# A nanobody interface with a Fusarium protein

The target is a Fusarium protein, or possibly one domain of it, annotated only as "Chromosome 4, complete genome".

Target sequence: MAVITALQKYVREHVLVTWLTETFGGRDTGVWSIEELVGGKDGTWKVTSPEAITEDQQTILAEKSQPKRALTFGAKK

Starting nanobody (VHH): QLQLVESGGGLVQAGGSMRLSCAASRNDDFSSMGWHRQAPGKQRELVAKISSGGTIYADSVKGRFTISRDNTKNTVYLQMNSLKVEDTAVYYCAAQDRRGLPIYWGQGTQVTVSS

Co-folded model of the target and the binder:
């Protein structure tokens, strides 16, 4: 039985699709799907999948969707 | 280094049974373990997954396959009954830590079902 998760955070489509493919199998298997939420910001998704996407997972996916170069804290160069 | 080691694959006649095992080389706190398979020319698909929230199965294997986990040994099993030629694939063990990313994979074991 499929469940629906409305993502509460910005996640880039390719990040989400890659993770879903790894987790549940290829898109052509038909076991998951995504739909962009109407009225939301770009990158907010309604995900249909065999299991809900947990808040911890959503946090990690959102982190992976942020620009790689964050403002520097501590001198990393 | 974490390794997932599969065992139990091989050749079996249609209608037969086979049990796969997968053991993690460390006692990590995995949130889930499971099995995926990939037949030639097809995309990899989830076969079965077990977590604290329960089990899920692909529709094509429900009623025939049973996943179980020994939490004390970080080991997952896949009991495959009533095997069909369509079940022929490389079967991969997978594990996911508490963070849910990344997924760790075994090297795979071939299961071949002959008619």
């Amino acid at each position: 039985m499929a469940v629906i998760t409305a993502l509460q955070k910005y996640v880039r489509e390719h990040v989400l699709v890659t993770w879903l493919t790894e987790t549940f199998g290829g898109r052509d298997t038909g076991v998951w799907s995504i739909e962009e939420l109407v009225g939301g910001k770009d990158g907010t998704w309604k995900v249909t999948s065999p299991e809900a996407i947990t808040e911890d997972q959503q946090t990690i996916l959102a982190e992976k969707s942020q620009p790689k170069r964050a403002l520097t804290f501590g001198a990393k160069k | 280094q974490l390794q997932l080691v599969e065992s139990g694959g091989g050749l079996v006649q249609a209608g037969g049974s086979m049990r796969l095992s997968c053991a993690a080389s460390r006692n990590d706190d995995f949130s889930s373990m499971g099995w995926h398979r990939q037949a030639p020319g097809k995309q990899r698909e989830l076969v079965a997954k077990i977590s604290s929230g329960g089990t899920i199965y692909a529709d094509s294997v429900k009623g025939r396959f049973t996943i179980s986990r020994d939490n004390t040994k970080n080991t997952v099993y896949l009991q495959m009954n009533s095997l069909k030629v369509e079940d022929t694939a490389v079967y991969y063990c997978a594990a996911q830590d508490r963070r849910g990313l990344p997924i760790y994979w075994g090297q795979g074991t071939q299961v071949t079902v002959s008619s």

Numbering runs sequentially along each chain, without an antibody scheme. All structures and binding effects here are predicted by computation, not measured in a laboratory.

The site is mostly helical. The binder's CDR3 loop meets target Trp19, Glu22, Thr23, Ile60, Leu61 and Lys64. Its CDR2 faces target Glu51, while its framework lies along target Phe24 and Gly26 to Asp28. Each mutant is built on the running best, initially the starting nanobody.

## The middle of CDR3

Leu101→Val shortens a binder side chain that rests against target Trp19, Ile60, Leu61 and Lys64. It produces tighter predicted binding and is carried forward. Valine keeps those partners, adds target Gln57 and makes a backbone hydrogen bond to target Trp19. The backbone of binder Gly100 also bonds to target Gln57, suggesting that the shorter branch lets the loop settle closer.

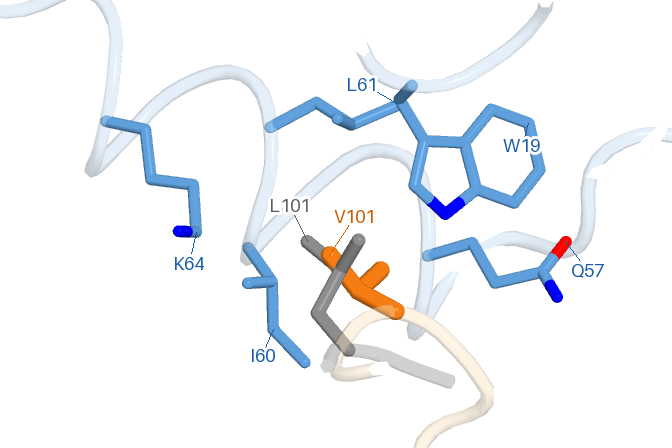
Leu101→Val, with the old side chain gray, the new one orange, and target Trp19, Gln57, Ile60, Leu61 and Lys64 blue. The close-ups each come from a single predicted structure, whose polar contacts are dashed; the text counts only contacts that most of the models share.

Gly100→Ile adds a side chain where the binder backbone bonds to target Gln57. This greatly reduces predicted binding, so glycine stays. The mutant has no reliable placement on the target, perhaps because the loop lacks room here.

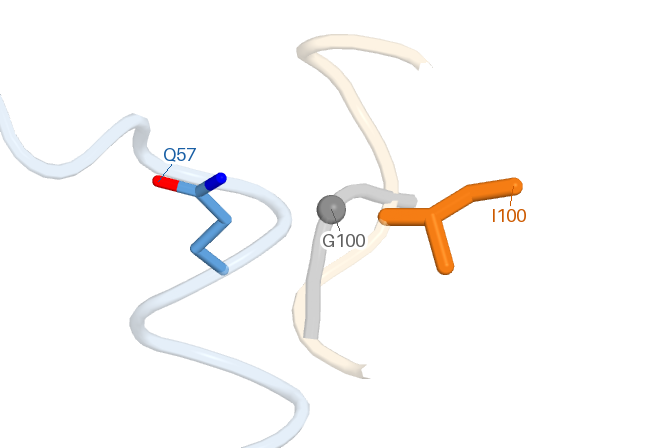
Gly100→Ile beside target Gln57.

Gly100→Tyr puts a ring at that same contact with target Gln57. With it, the binder is expected to fall far short of the running best. Its placement is again uncertain, and the loop may need backbone angles that only glycine adopts easily.

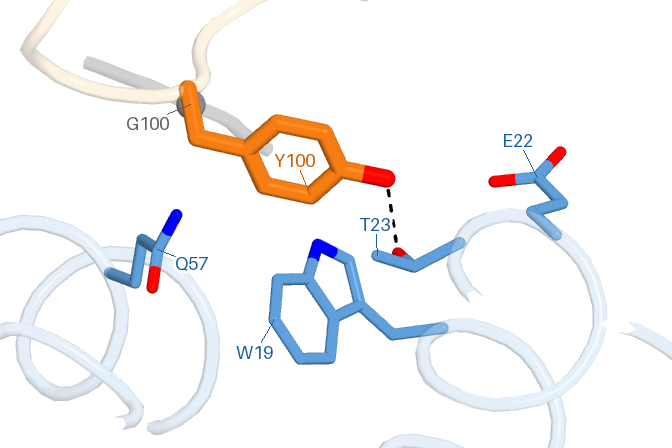
Gly100→Tyr with target Trp19, Glu22, Thr23 and Gln57.

## CDR2 and the base of CDR3

Ile56→Arg gives a positive charge to a binder position lying against target Glu51. Predicted binding moves sharply downward, and isoleucine stays. No dependable complex emerges: although the charges are complementary, arginine may be too long.

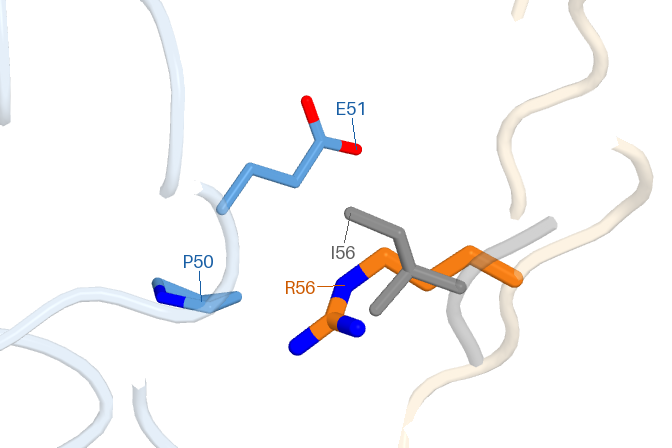
Ile56→Arg near target Pro50 and Glu51.

Gln96→Tyr replaces a binder residue that only grazes target Trp19 and Thr23. This mutant is computed to bind far more weakly than the running best. There is no trustworthy structure to explain why.

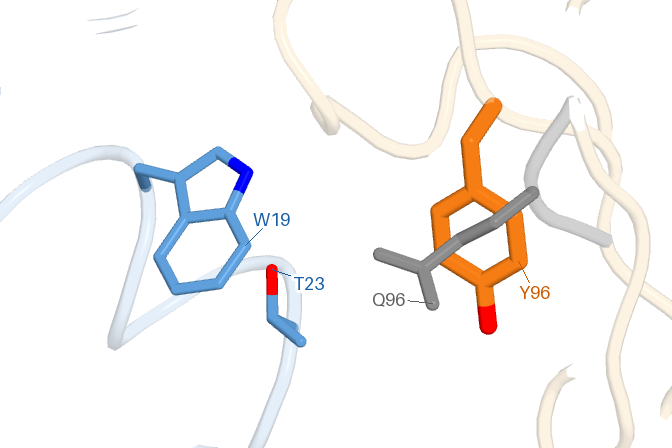
Gln96→Tyr with target Trp19 and Thr23.

Gln96→Trp brings a larger ring to the same faint contact with target Trp19 and Thr23. The result is tighter predicted binding and a new running best. Tryptophan presses against target Thr23 and hydrogen-bonds to it, while binder His36 gains bonds to the backbone of target Glu22 and Thr23. Given the tyrosine result, the indole's shape and donor position probably matter more than aromaticity alone.

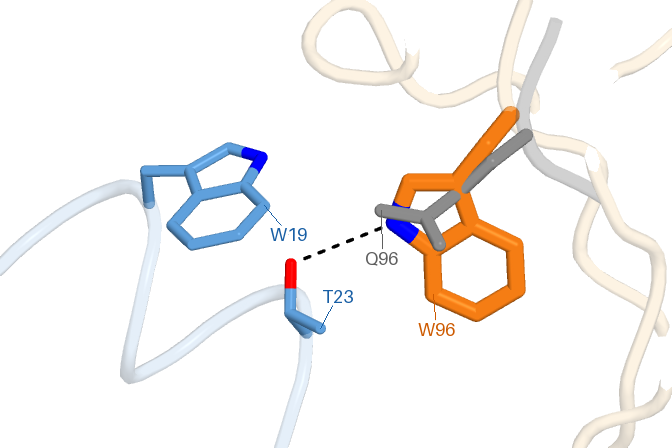
Gln96→Trp with target Trp19 and Thr23.

Trp96→Ser trades that ring on target Thr23 for a small hydroxyl group. This reduces modelled binding, so tryptophan stays. Serine, apparently too short, makes no lasting contact, and the hydrogen bonds from binder His36 and Gly100 disappear.

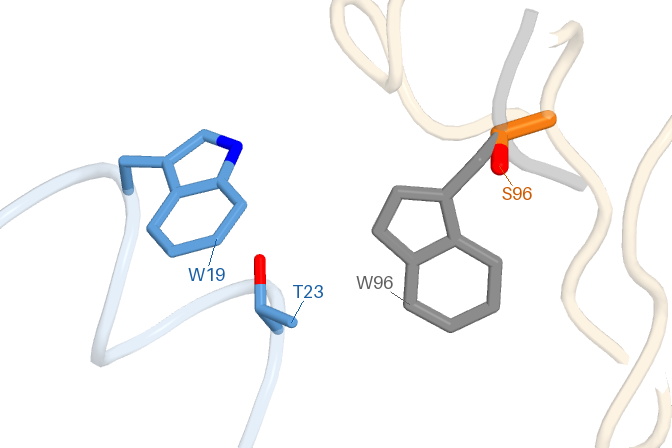
Trp96→Ser with target Trp19 and Thr23.

Ile56→Thr makes the binder side chain against target Glu51 smaller and polar. With it, the binder is predicted to outbind the running best, and it is kept. Threonine preserves the contact and adds a hydrogen bond. A compact hydroxyl donor plausibly suits this carboxylate better than either a hydrocarbon or a long cation.

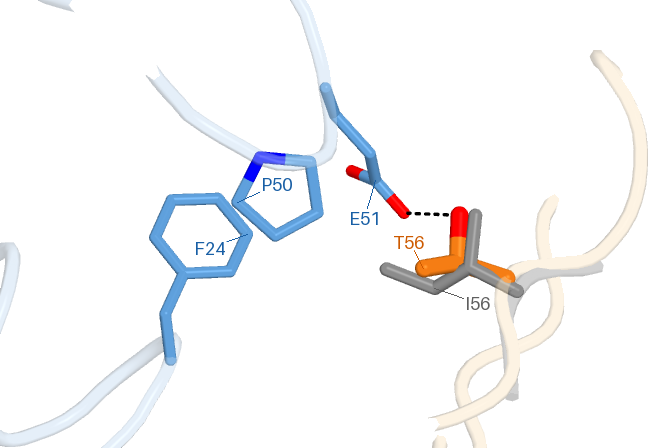
Ile56→Thr with target Phe24, Pro50 and Glu51.

## CDR3 against the helices

Gly100→Val places a small branched residue at the binder's backbone bond to target Gln57. The predicted direction is steeply downward. No convincing bound arrangement appears, which suggests that even modest bulk disturbs this turn.

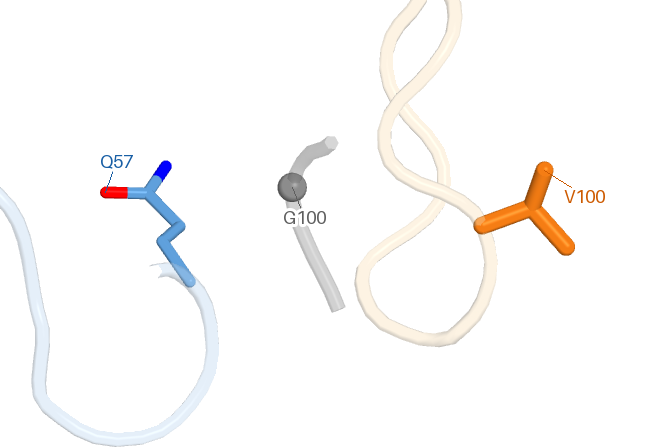
Gly100→Val, laid onto the earlier design's pose, beside target Gln57.

Val101→Gly removes a binder side chain now touching target Trp19, Gln57, Ile60 and Leu61. This mutant is expected to bind far more weakly than the running best. Glycine holds no steady contact, binder Arg99 leaves target Ile60, and binder Gly100 switches its bond from target Gln57 to Lys64. Valine seems to position its neighbours as well as supplying nonpolar surface.

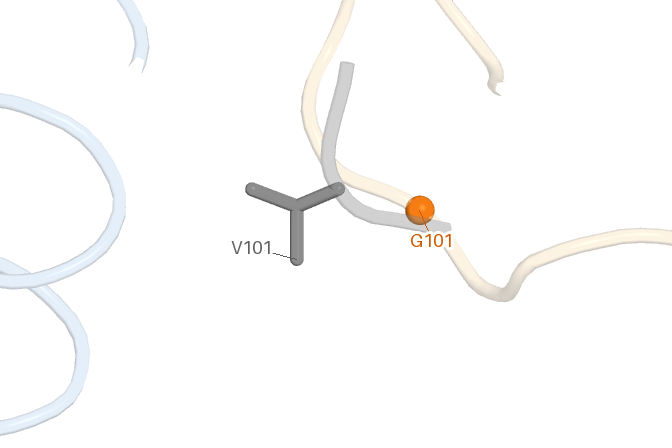
Val101→Gly, with the old binder laid onto the new pose and no target residue near enough to draw.

Trp96→Leu puts an aliphatic group where the binder's indole touches and bonds to target Thr23. It produces much weaker predicted binding. The complex cannot be placed reliably, so hydrophobicity alone appears insufficient here.

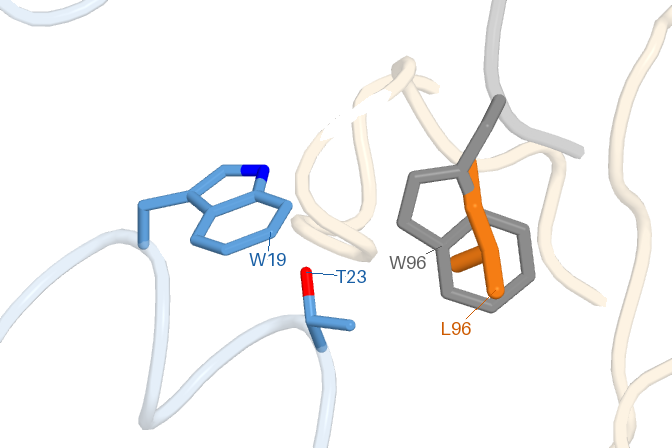
Trp96→Leu, laid onto the earlier design's pose, with target Trp19 and Thr23.

Val101→Leu restores the starting residue at the binder's contact with target Trp19, Gln57, Ile60 and Leu61. In this background it greatly reduces computed binding. Leucine touches only target Trp19 and Ile60, and binder Gly100 loses its bond to target Gln57. The extra length may hold the loop away.

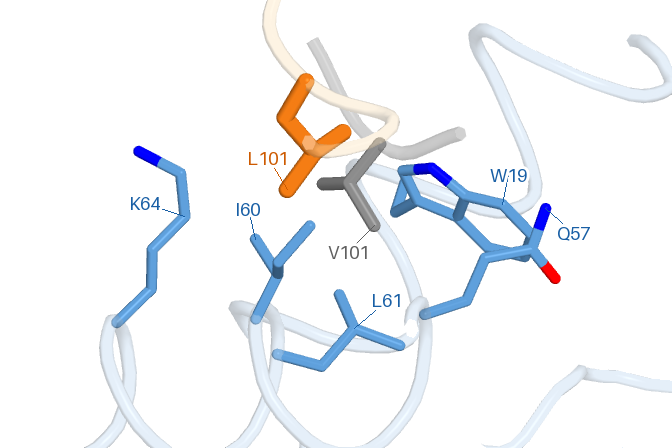
Val101→Leu with target Trp19, Gln57, Ile60, Leu61 and Lys64.

Trp96→Asn substitutes a short amide for the binder's ring on target Thr23. With it, the binder is predicted to trail the running best by a wide margin. Asparagine finds no stable partner, and the binder shifts, gaining contacts with target Met1, Thr29 and Pro50 but losing the bonds from its own His36 and Gly100. A donor without the indole's reach seems inadequate.

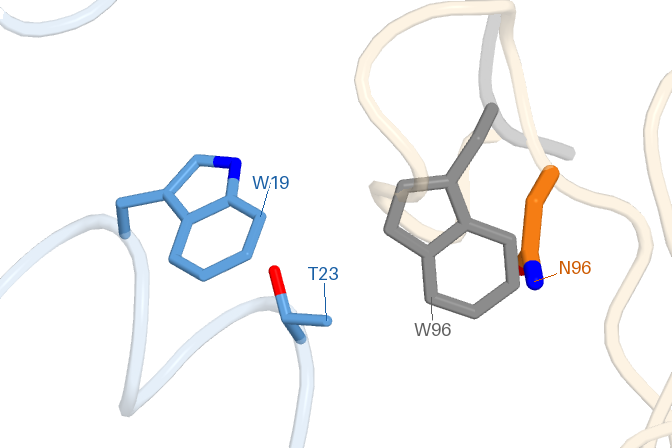
Trp96→Asn with target Trp19 and Thr23.

Val101→Ile adds one carbon to the binder side chain among target Trp19, Gln57, Ile60 and Leu61. Modelled binding moves far downward, and valine stays. Isoleucine reaches target Lys64 but loses target Gln57, and the backbone hydrogen bonds of binder positions 100 and 101 vanish. Since both residues are beta-branched, size is the likely problem.

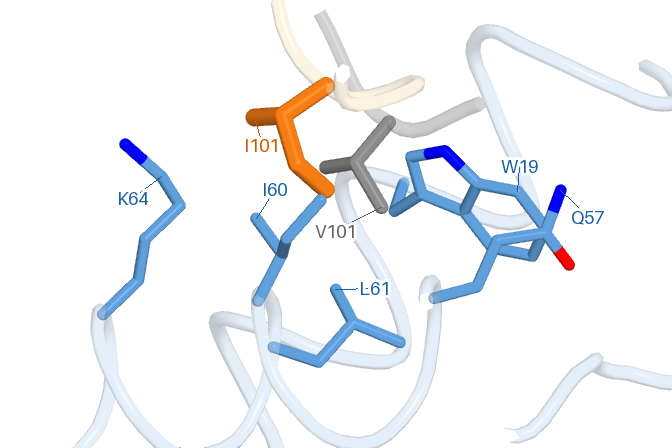
Val101→Ile with target Trp19, Gln57, Ile60, Leu61 and Lys64.

## Flanking positions in CDR3 and CDR2

Pro102→Asp changes a binder residue with no persistent target contact. This mutant is predicted to bind more strongly and becomes the running best. Aspartate forms a salt bridge with target Lys64, which presumably outweighs the lost contact between binder Val101 and target Leu61.

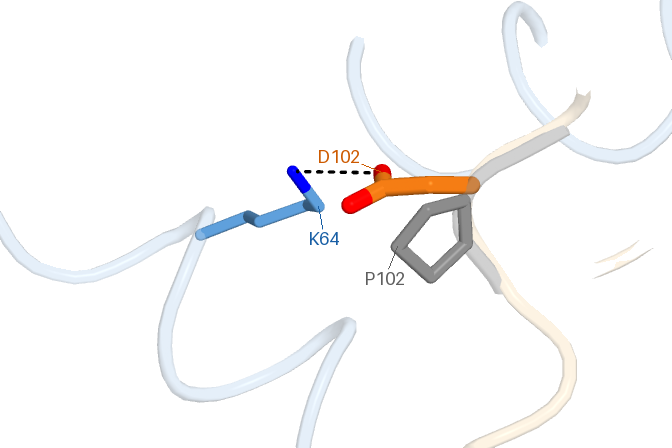
Pro102→Asp beside target Lys64.

Arg99→Asn shortens and neutralizes a binder residue leaning on target Ile60. It leaves predicted binding essentially unaltered, and arginine stays. Asparagine keeps that contact, while binder Val101 regains target Leu61. The positive charge appears dispensable here.

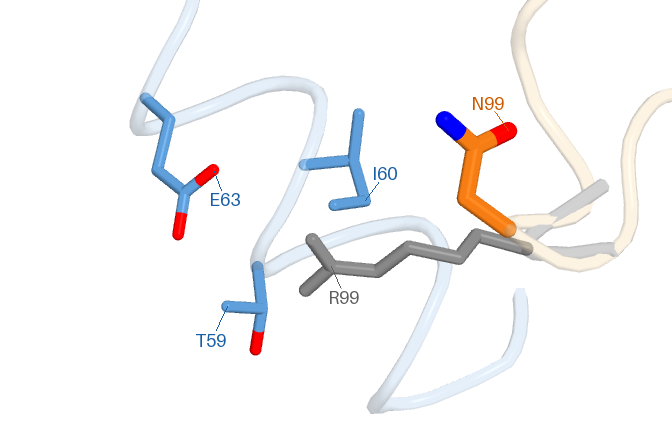
Arg99→Asn with target Thr59, Ile60 and Glu63.

Lys49→Val replaces the binder residue that forms a salt bridge with target Glu51. This sharply reduces expected binding, so lysine stays. The mutant has no dependable placement, probably because valine offers neither the reach nor the charge to engage the carboxylate.

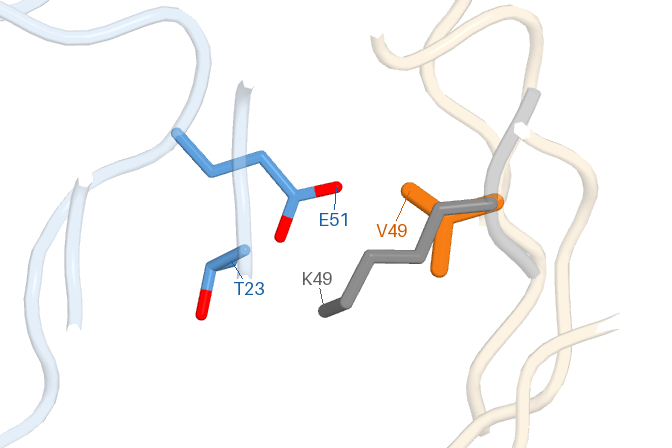
Lys49→Val with target Thr23 and Glu51.

Ile103→Tyr enlarges a binder side chain resting on target Glu22 and Thr23. With it, the binder is computed to fall far below the running best, and isoleucine stays. Tyrosine exchanges target Thr23 for Trp19. Binder Arg44 gains a salt bridge to target Glu22, but binder His36 loses its bond to that residue's backbone, suggesting that the ring distorts the local fit.

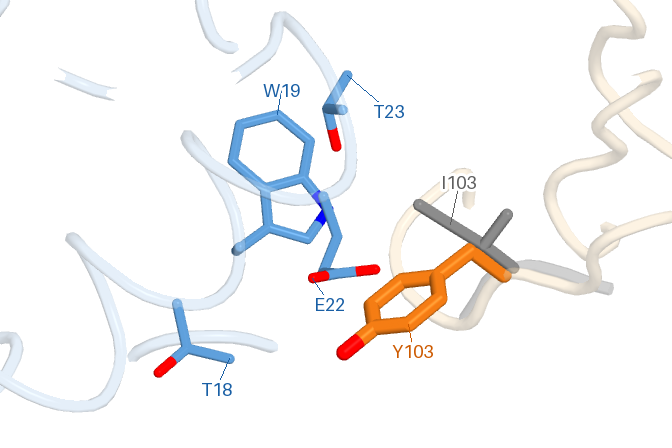
Ile103→Tyr with target Thr18, Trp19, Glu22 and Thr23.

## The whole interface

The best design overall combines Ile56→Thr, Gln96→Trp, Leu101→Val and Pro102→Asp, and its predicted binding is far better than that of the starting nanobody.

Final sequence: QLQLVESGGGLVQAGGSMRLSCAASRNDDFSSMGWHRQAPGKQRELVAKISSGGTTYADSVKGRFTISRDNTKNTVYLQMNSLKVEDTAVYYCAAWDRRGVDIYWGQGTQVTVSS

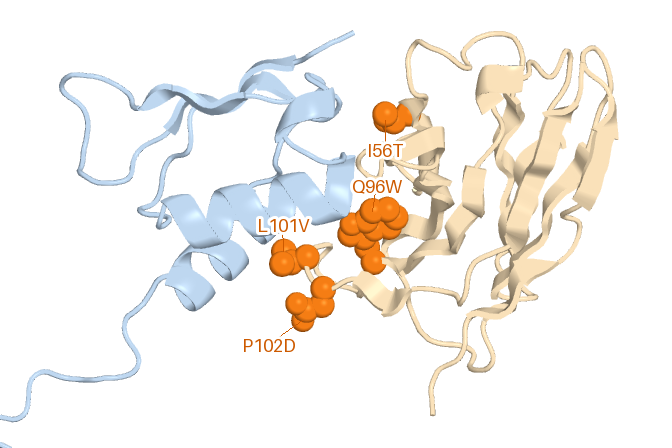
The final complex, with the target pale blue, the binder pale orange, and side chains that differ from the start as orange spheres.

The predictions favor a closely fitted CDR3. Binder Trp96 supplies an indole against target Thr23, Gly100 bonds through its backbone to target Gln57, and Val101 offers a small nonpolar branch to target Trp19 and Ile60. Binder Ile103 covers target Glu22 and Thr23, while position 99 accepts arginine or asparagine.

They also favor matched polar partners: binder Asp102 for target Lys64, and binder Lys49 and Thr56 for target Glu51. In the binder framework, His36, Gln43, Arg44 and Leu46 bond to the target backbone, although no mutant tests them. The binder changes to avoid are added bulk at 100, a larger or absent side chain at 101, loss of the indole at 96, arginine at 56, valine at 49 and tyrosine at 103.